Target: Exosome protein, from unclassified Candidatus Bathyarchaeota (the sequence may be one domain of it): MHEEKLIKTAEITVFAHATEDEEKVKQAIKRIAPYEHSFEEQRLSGHYEDPITLLKSKISKKKEASDLLSNIISKLSSLDRQTLLDELPNRVDPQGNLFLRLDKQKAFNGKITLHENDPIRIKFKFQLPHKADPSLTIREYIVNLEEDET
Starting design, a nanobody numbered sequentially along its chain: QVQLVESGGGSVQAGGSLRLSCAASGYPGPMDVMGWFRQAPGKEREGVAALVTDSGITYYADSVKGRFTVSLDNAKNTVYLQMNSLKPEDTALYYCAASLDASPLVTRDVGGYYWGQGTQVTVSA

A model of the two together, with the target as the first chain:
């Protein structure tokens, strides 16, 4: 119960390449985060000057941000959950942001899998207790989510 | 711990060129974005150029497009800024930056970066 108050916002970022249908990329995001989205869009150039769109959606409601992380953790495989926990110092910054990278292609089918190349990027902003170790605090948060769901 | 070490700054006359380097070390996983910010005296820090390390996507401030080029040597985990046709208004302290988040340069959110100490670039008329 109190863990839901630690997450302030979530922010979803994804690249839509010239060969991809931008609306289908937005649909993949909605499959994993079924909330209202107001997508910000920015046009970029890739390495060979091909057009690429950066899509960004901010989840400002604390309950939705907390539910999103809970849903992701519950649907990750046991291997992916362990990988996330083992790598957590590399996924948490000193400001208490947690960075997840999910498989964009599998998200079209509603599957939640960790993936490093061309992912759906999700940043969770935590409000940490005074002087708390960000990585350790966020690890405990995730572990407690697993316990609450079983 | 992540360390960013800049080099290549200096003084040059207008129309000249400089090449900045930034070597990243300390591990632990790949940075999502590496790039360059600058701050002139009395001004706010601004994004100059960056690239997304897994895809090579680049972005540039309008004031430097066509003159500056950012590139990455993946093997050395080193980002470069080639600065051509330098102008006096390019005079600033240039910071290397790296982030776990792909969007900060584009969205002007400076939170979530690791920063170098900066290298001075001075362009005289």
């Amino acid at each position: 119960m109190h863990e839901e108050k630690l997450i302030k916002t979530a922010e979803i970022t994804v690249f839509a390449h010239a060969t991809e249908d931008e609306e289908k990329v937005k649909q993949a995001i909605k499959r994993i985060a079924p909330y209202e989205h107001s997508f910000e869009e920015q046009r970029l150039s890739g390495h060979y000057e091909d057009p690429i769109t950066l899509l960004k959606s901010k989840i400002s409601k604390k309950k939705e941000a907390s539910d999103l992380l809970s849903n992701i953790i519950s649907k990750l495989s046991s291997l992916d959950r362990q990988t996330l926990l083992d790598e957590l110092p590399n996924r948490v910054d000193p400001q208490g942001n947690l960075f997840l990278r999910l498989d964009k292609q599998k998200a079209f089918n509603g599957k939640i899998t960790l993936h490093e190349n061309d992912p759906i990027r999700i940043k969770f902003k935590f409000q940490l207790p005074h002087k708390a170790d960000p990585s350790l605090t966020i690890r405990e948060y995730i572990v407690n989510l697993e316990e609450d769901e079983t | 711990q992540v360390q960013l070490v800049e080099s290549g700054g200096g003084s040059v006359q207008a129309g000249g060129s400089l090449r900045l380097s930034c070597a990243a070390s300390g591990y632990p996983g790949p940075m999502d974005v590496m790039g360059w910010f600058r701050q002139a005296p009395g001004k706010e820090r601004e994004g100059v150029a960056a690239l997304v390390t897994d895809s090579g996507i680049t972005y540039y401030a309008d004031s430097v497009k066509g003159r500056f080029t950012v590139s990455l040597d993946n093997a050395k985990n080193t980002v470069y800024l080639q600065m051509n046709s330098l102008k006096p208004e390019d005079t600033a302290l240039y910071y290397c930056a790296a982030s776990l988040d792909a969007s900060p340069l584009v969205t002007r959110d400076v939170g979530g970066y690791y920063w170098g100490q900066g290298t001075q670039v001075t362009v005289s008329a």

Nothing here was measured at the bench: the structures and the effects of every mutation are computed predictions.

### Trial 1: Ala102Gly + Ser103Ala

What happens when two neighbours in the binder's CDR3 are both trimmed? In the baseline, Ala102 packs against the target's Phe15 and Arg121, while Ser103 only grazes Glu11, Thr13, Leu54 and Lys56. The variant takes a methyl group from the first and a hydroxyl from the second.

Result: The variant is inferior by the score, and the baseline stays. The model gives no trustworthy placement for the altered loop, so new contacts cannot be read from it. Glycine has no side chain to lay against Phe15, which may contribute, but the two mutations are not separated here.

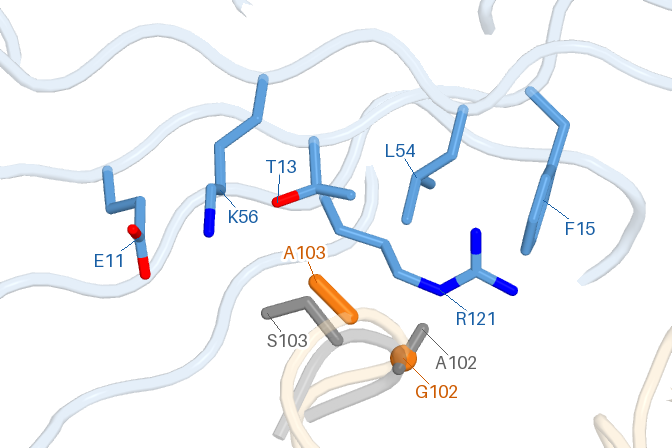
Ala102Gly + Ser103Ala, with the old side chains in gray, the new ones in orange and target residues Glu11, Thr13, Phe15, Leu54, Lys56 and Arg121 in blue. In every panel, a dashed line is a polar contact in that particular model; the discussion ignores those that don't recur across predictions.

### Trial 2: Gly111Arg

Can a long, positively charged side chain find a partner from the far end of CDR3? Gly111 of the binder has no lasting contact with the target, so the mutation adds bulk and charge without removing an interaction.

Result: The score is essentially unchanged, and the baseline is kept. Arg111 makes no steady contact either. Its charge probably stays too far from the target to matter.

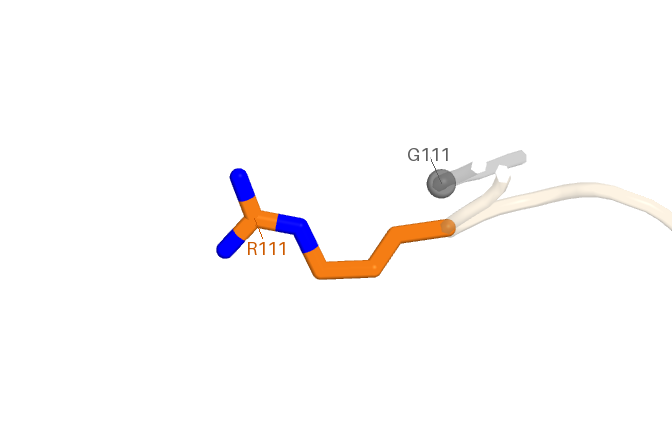
Gly111Arg, with no target residue close enough to be drawn.

### Trial 3: Val106Thr + Tyr113Phe

Does CDR3 gain from a more polar residue at 106 and a less polar one at 113? Val106 packs on the target's Gln42 and Leu54. Tyr113 has no steady target contact, and its mutation removes only a hydroxyl.

Result: The pair outperforms the baseline in silico and becomes the new baseline. Yet the contacts look thinner: Thr106 just brushes Gln42, Phe113 touches nothing steadily, and in CDR2 Ile57 loses its packing on Leu44 and Thr58 its backbone hydrogen bond with Ser45. These contacts do not explain the gain, and neither mutation can be credited alone.

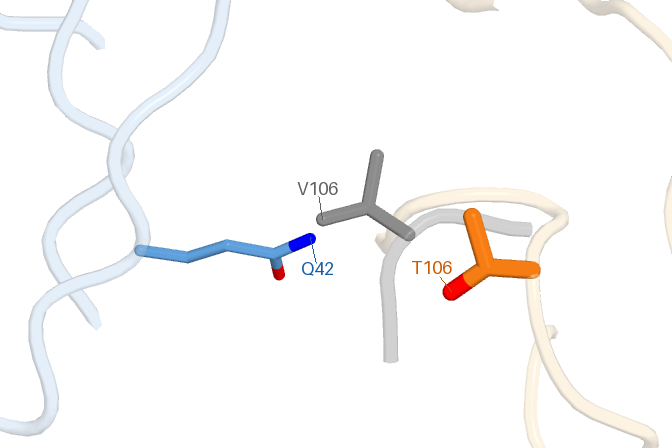
Val106Thr beside target residue Gln42, with the old binder laid onto the new pose.

### Trial 4: Leu100Val + Ser103Phe

What if one CDR3 side chain shrinks while another grows? Leu100 of the binder packs on the target's Phe99, and Ser103 now hydrogen-bonds to Lys56. The variant puts a smaller apolar residue at 100 and a bulky aromatic ring at 103.

Result: The modelled interface deteriorates badly, and the baseline stays. No dependable pose emerges for either new side chain. Valine offers less apolar surface to Phe99 than leucine does, which is one possible factor, but the large ring at 103 is an equally open suspect.

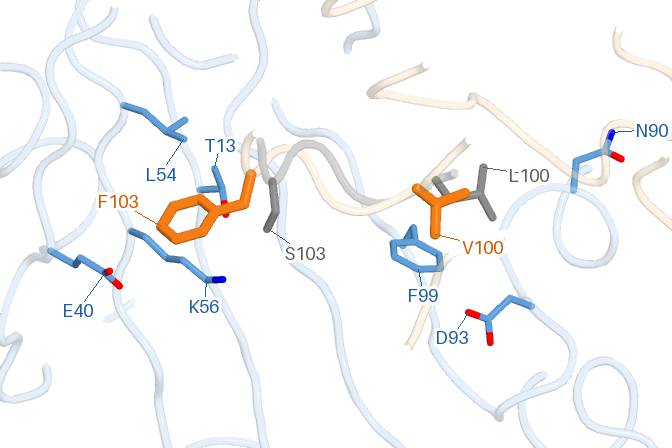
Leu100Val + Ser103Phe, with target residues Thr13, Glu40, Leu54, Lys56, Asn90, Asp93 and Phe99.

### Trial 5: Val52Asn + Tyr114Trp

Would the binder tolerate a polar group in CDR2 together with a larger ring in CDR3? Val52 packs on the target's Phe15, and Tyr114 packs on Pro94. The variant makes position 52 polar and keeps position 114 aromatic.

Result: This variant is far inferior by the score, so the baseline is unchanged. Its pose is too uncertain to supply new contacts. A polar asparagine is probably a poor match for the apolar ring of Phe15, though the tryptophan's share remains unknown.

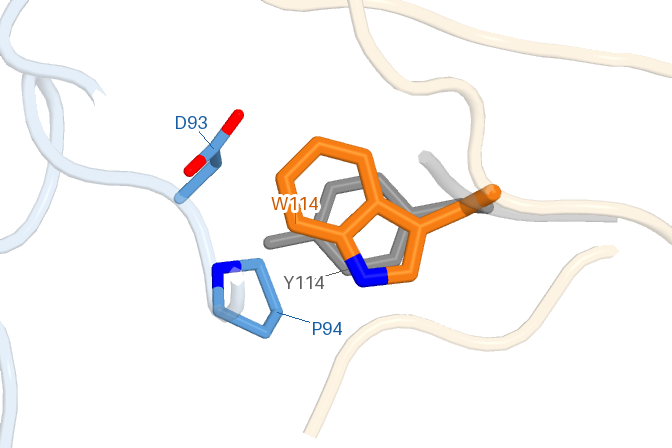
Tyr114Trp near target residues Asp93 and Pro94, with the variant laid onto the earlier design's pose.

### Trial 6: Ser55Leu

Can a CDR2 residue that makes no steady contact be put to work? Ser55 of the binder is small and polar. Leucine at this position is larger and apolar.

Result: The mutation is predicted to strengthen binding, and the variant becomes the new baseline. Leu55 now packs on the target's Phe15, His17 and Asp118, and nearby Ile57 regains its packing on Leu44. The likely reason is the added apolar surface against Phe15. As a single mutation, this one can take the credit.

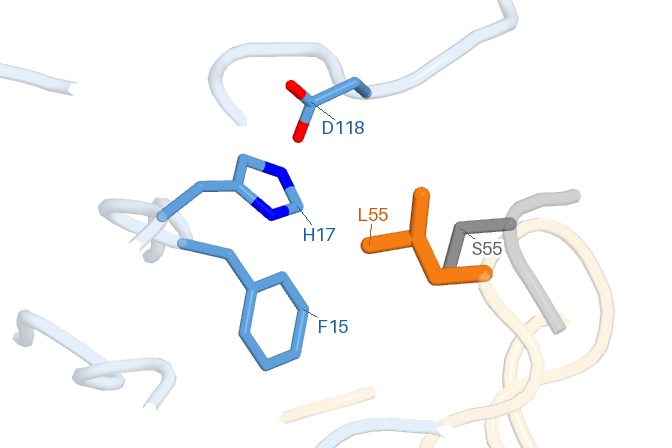
Ser55Leu, with target residues Phe15, His17 and Asp118.

### Trial 7: Ile57Pro + Asp101Phe

How much depends on one apolar residue in CDR2 and one charged residue in CDR3? Ile57 packs on the target's Phe15, Leu44 and Ile52. Asp101 forms a salt bridge with Lys123 and packs on it and on Phe99, although it also sits near the like-charged Glu11.

Result: The variant is expected to hurt binding severely, and the baseline stays. The model cannot place the new residues with confidence. Phenylalanine cannot replace the negative charge facing Lys123, a plausible part of the loss, but the proline came with it and may matter as well.

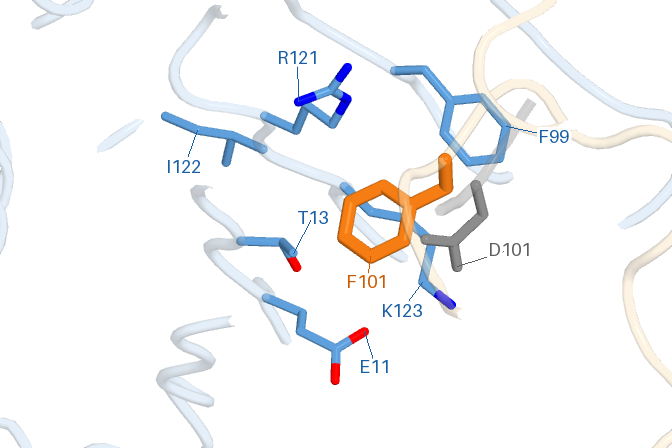
Asp101Phe, with target residues Glu11, Thr13, Phe99, Arg121, Ile122 and Lys123.

### Trial 8: Ser103Ala

What is the hydroxyl at position 103 worth by itself? In this baseline, Ser103 in CDR3 hydrogen-bonds to the target's Glu11 and Thr13. Alanine is nearly the same size but cannot make those bonds.

Result: The variant underperforms in silico, and the baseline is retained. Ala103 has no steady contact with the target, and Thr106 also loses its packing on Gln42. The missing hydrogen bonds are the likeliest cause.

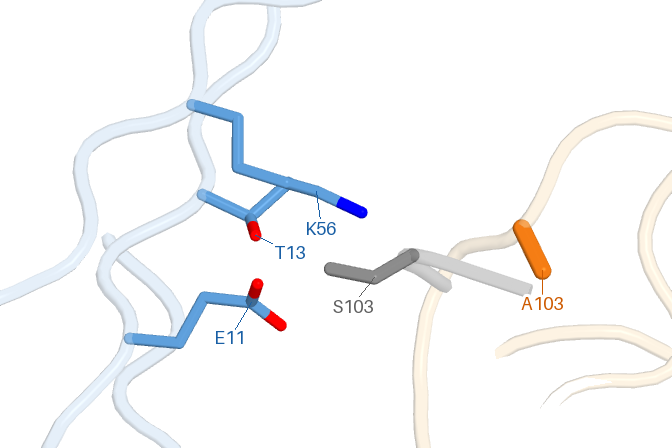
Ser103Ala, with target residues Glu11, Thr13 and Lys56.

### Trial 9: Val52Leu + Pro104Ala

Does a longer apolar side chain suit position 52, when a CDR3 proline is replaced at the same time? Val52 packs on the target's Phe15. Pro104 makes no steady contact, but its ring restricts the loop's backbone, a restriction that alanine lifts.

Result: The variant is far superior by the score and becomes the new baseline. Leu52 still packs on Phe15, Ala104 remains without a steady contact, and Tyr27 in CDR1 now packs on Asn90. Ser103 gives up its hydrogen bond to Glu11. Leucine's extra apolar surface near Phe15 may help, but the effect of Pro104Ala is not separated from it.

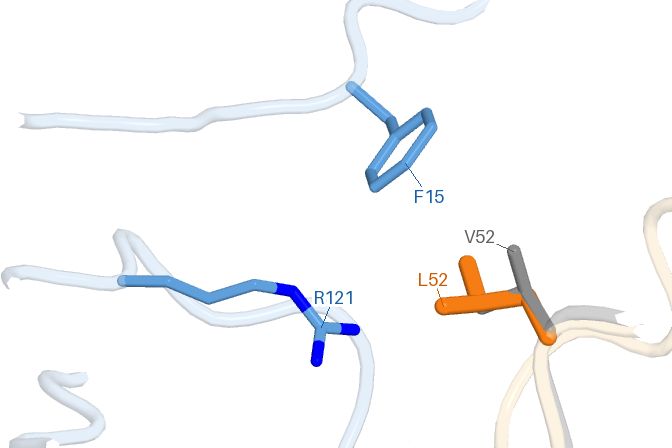
Val52Leu, with target residues Phe15 and Arg121.

### Trial 10: Pro28Ile + Leu100Asp

What follows when a CDR1 proline becomes isoleucine and an apolar CDR3 residue becomes acidic? Pro28 packs on the target's Asn90. Leu100 packs on Arg91 and Phe99.

Result: Predicted binding weakens greatly, so the baseline holds. Ile28 finds no steady contact, and Asp100 lies near the target's Asp93. The whole pose shifts: Asp54 loses its hydrogen bond to the backbone of Asp118, Ile57 leaves Phe15, and Asp101 pairs with Lys56. Repulsion between Asp100 and Asp93 is a reasonable suspicion, with the role of Pro28Ile unresolved.

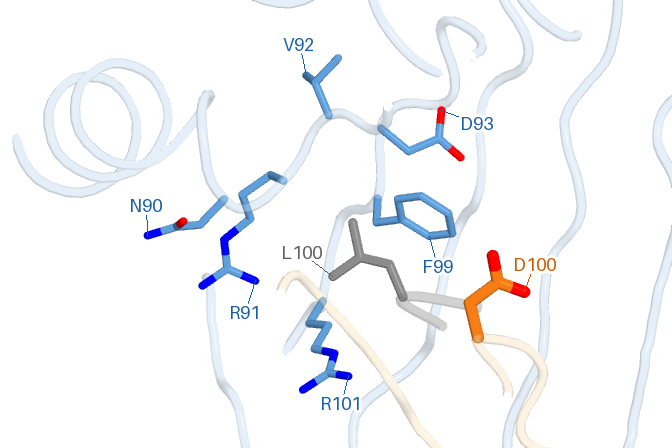
Leu100Asp, with target residues Asn90, Arg91, Val92, Asp93, Phe99 and Arg101.

### Trial 11: Leu100Asp + Asp101Leu

If the apolar and acidic neighbours in CDR3 trade places, is the chemistry preserved? Leu100 packs on the target's Arg91 and Phe99, while Asp101 packs on Phe99 and forms the salt bridge with Lys123. The swap keeps the composition and reverses the order.

Result: The modelled interface is far worse, and the baseline stays. Asp100 does take over the salt bridge with Lys123, and Leu101 packs on Phe15, Leu54 and Arg121. However, the pose shifts, Pro28 loses Asn90, and Ile57 loses Phe15. It seems that the right side chains in the wrong order cannot satisfy the rest of the interface.

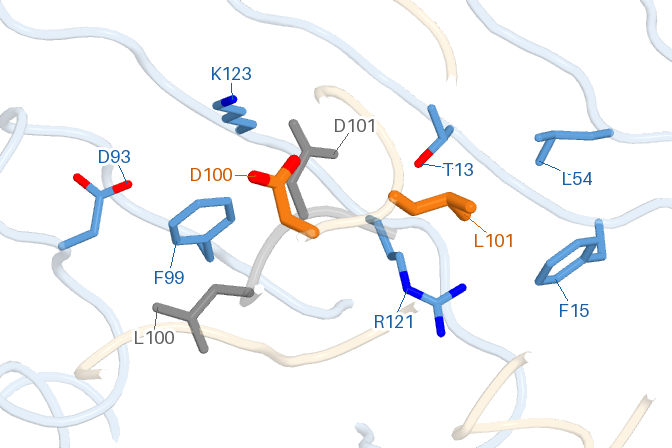
Leu100Asp + Asp101Leu, with target residues Thr13, Phe15, Leu54, Asp93, Phe99, Arg121 and Lys123.

### Trial 12: Leu55Ile + Asp101Gly

Is a branched apolar residue as good at 55, and can 101 do without a side chain? Leu55 packs on the target's Phe15, His17 and Asp118. Asp101 again packs on Phe99 and pairs with Lys123.

Result: The variant is heavily inferior by the score, and the baseline remains. Ile55 keeps Phe15 and Asp118 but not His17, while Gly101 hardly reaches Phe99. A new backbone hydrogen bond from Pro30 to Arg101 does not rescue it. Loss of the charge opposite Lys123 is a likely contributor, but this pair cannot prove it.

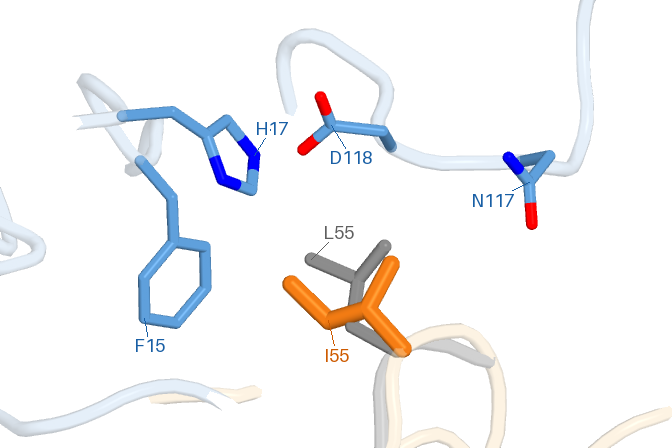
Leu55Ile, with target residues Phe15, His17, Asn117 and Asp118.

### Trial 13: Pro30Ser

Does CDR1 need its proline at position 30? Pro30 of the binder has no steady contact with the target. Serine is smaller, more polar and less rigid.

Result: The score hardly moves, and the baseline is kept. Ser30 makes only a fleeting approach to Arg101, probably too little to count.

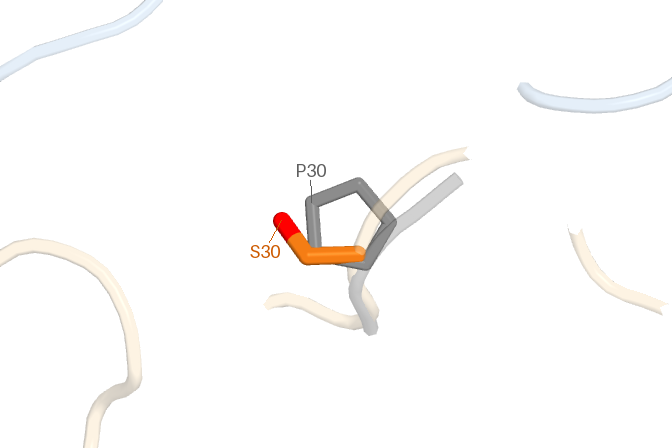
Pro30Ser, with no target residue close enough to be drawn.

### Trial 14: Asp101Val

What does position 101 contribute when nothing else changes? Asp101 packs on the target's Phe99 and forms a salt bridge with Lys123, despite the nearby negative charge of Glu11. Valine brings an apolar side chain and no charge.

Result: The mutation is expected to hurt binding badly, and the baseline stands. The new side chain has no reliable modelled position. Since this is a single change, the loss belongs to it, and the missing charge opposite Lys123 is the most natural explanation.

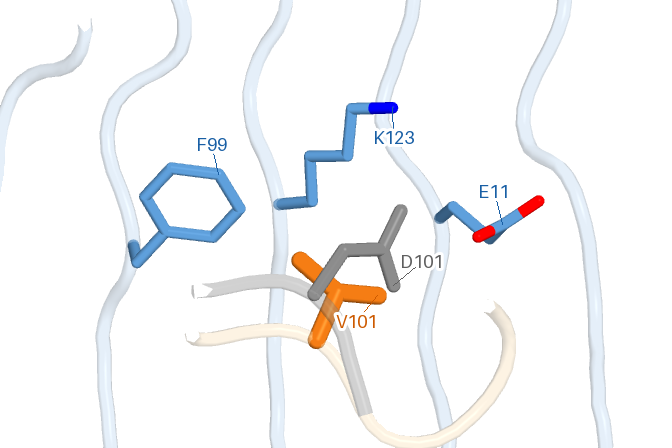
Asp101Val, with target residues Glu11, Phe99 and Lys123.

### Trial 15: Ser103Ala

Does removing the hydroxyl at 103 have the same effect in the current baseline? Here Ser103 packs on the target's Lys56, without the hydrogen bonds to Glu11 and Thr13 seen in Trial 8.

Result: This time the variant scores level with the baseline, which is retained. Ala103 lightly touches Thr13 and Lys56. The hydroxyl probably matters less here because it has no hydrogen bond to lose.

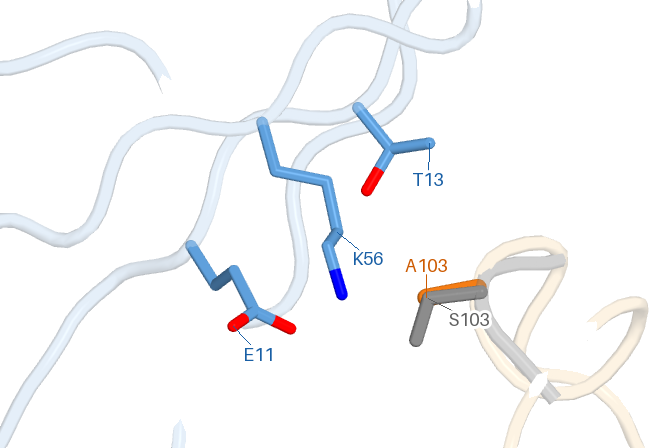
Ser103Ala, with target residues Glu11, Thr13 and Lys56.

### The final design

The best design is the variant from Trial 9. It carries Val52Leu, Ser55Leu, Pro104Ala, Val106Thr and Tyr113Phe, and is far superior to the start by the score, with moderate confidence in its modelled interface.

Final design: QVQLVESGGGSVQAGGSLRLSCAASGYPGPMDVMGWFRQAPGKEREGVAALLTDLGITYYADSVKGRFTVSLDNAKNTVYLQMNSLKPEDTALYYCAASLDASALTTRDVGGFYWGQGTQVTVSA

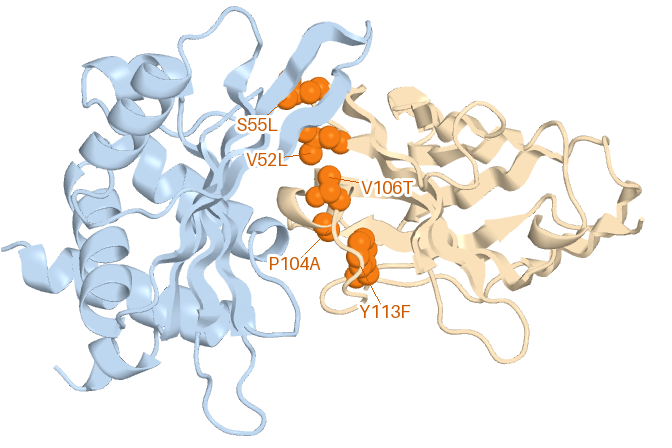
The whole final complex, with the target in pale blue, the binder in pale orange and the side chains that differ from the start as orange spheres.

### What this target wants from a binder

The predictions favor an apolar CDR2 face against the target's Phe15. Leu52, Leu55 and Ile57 supply it, and the gain from Ser55Leu is the clearest evidence because that mutation was tested alone. Asparagine at 52 and proline at 57 appear in poor variants, but each had a partner mutation.

In CDR3, the predictions favor keeping Asp101, which faces Lys123. Phenylalanine, leucine, glycine and valine all accompany large losses there, and valine does so alone. Next to it, Leu100 suits Phe99 and Arg91; valine and aspartate both look unfavorable, though never tested by themselves. Asp32 and Asp54 pair with Arg121 in the final model, so acidic side chains seem sensible there, but neither was mutated.

Position 103 depends on its surroundings: serine helps when it hydrogen-bonds to the target, and alanine serves equally well in the final design. Threonine at 106 hydrogen-bonds to Gln42 in the final model, but its separate value is unknown. Positions 30 and 111 appear tolerant and offer little to gain from the changes tried. Above all, the predictions advise against removing the acid at 101, or moving it to 100, even when a salt bridge with Lys123 survives.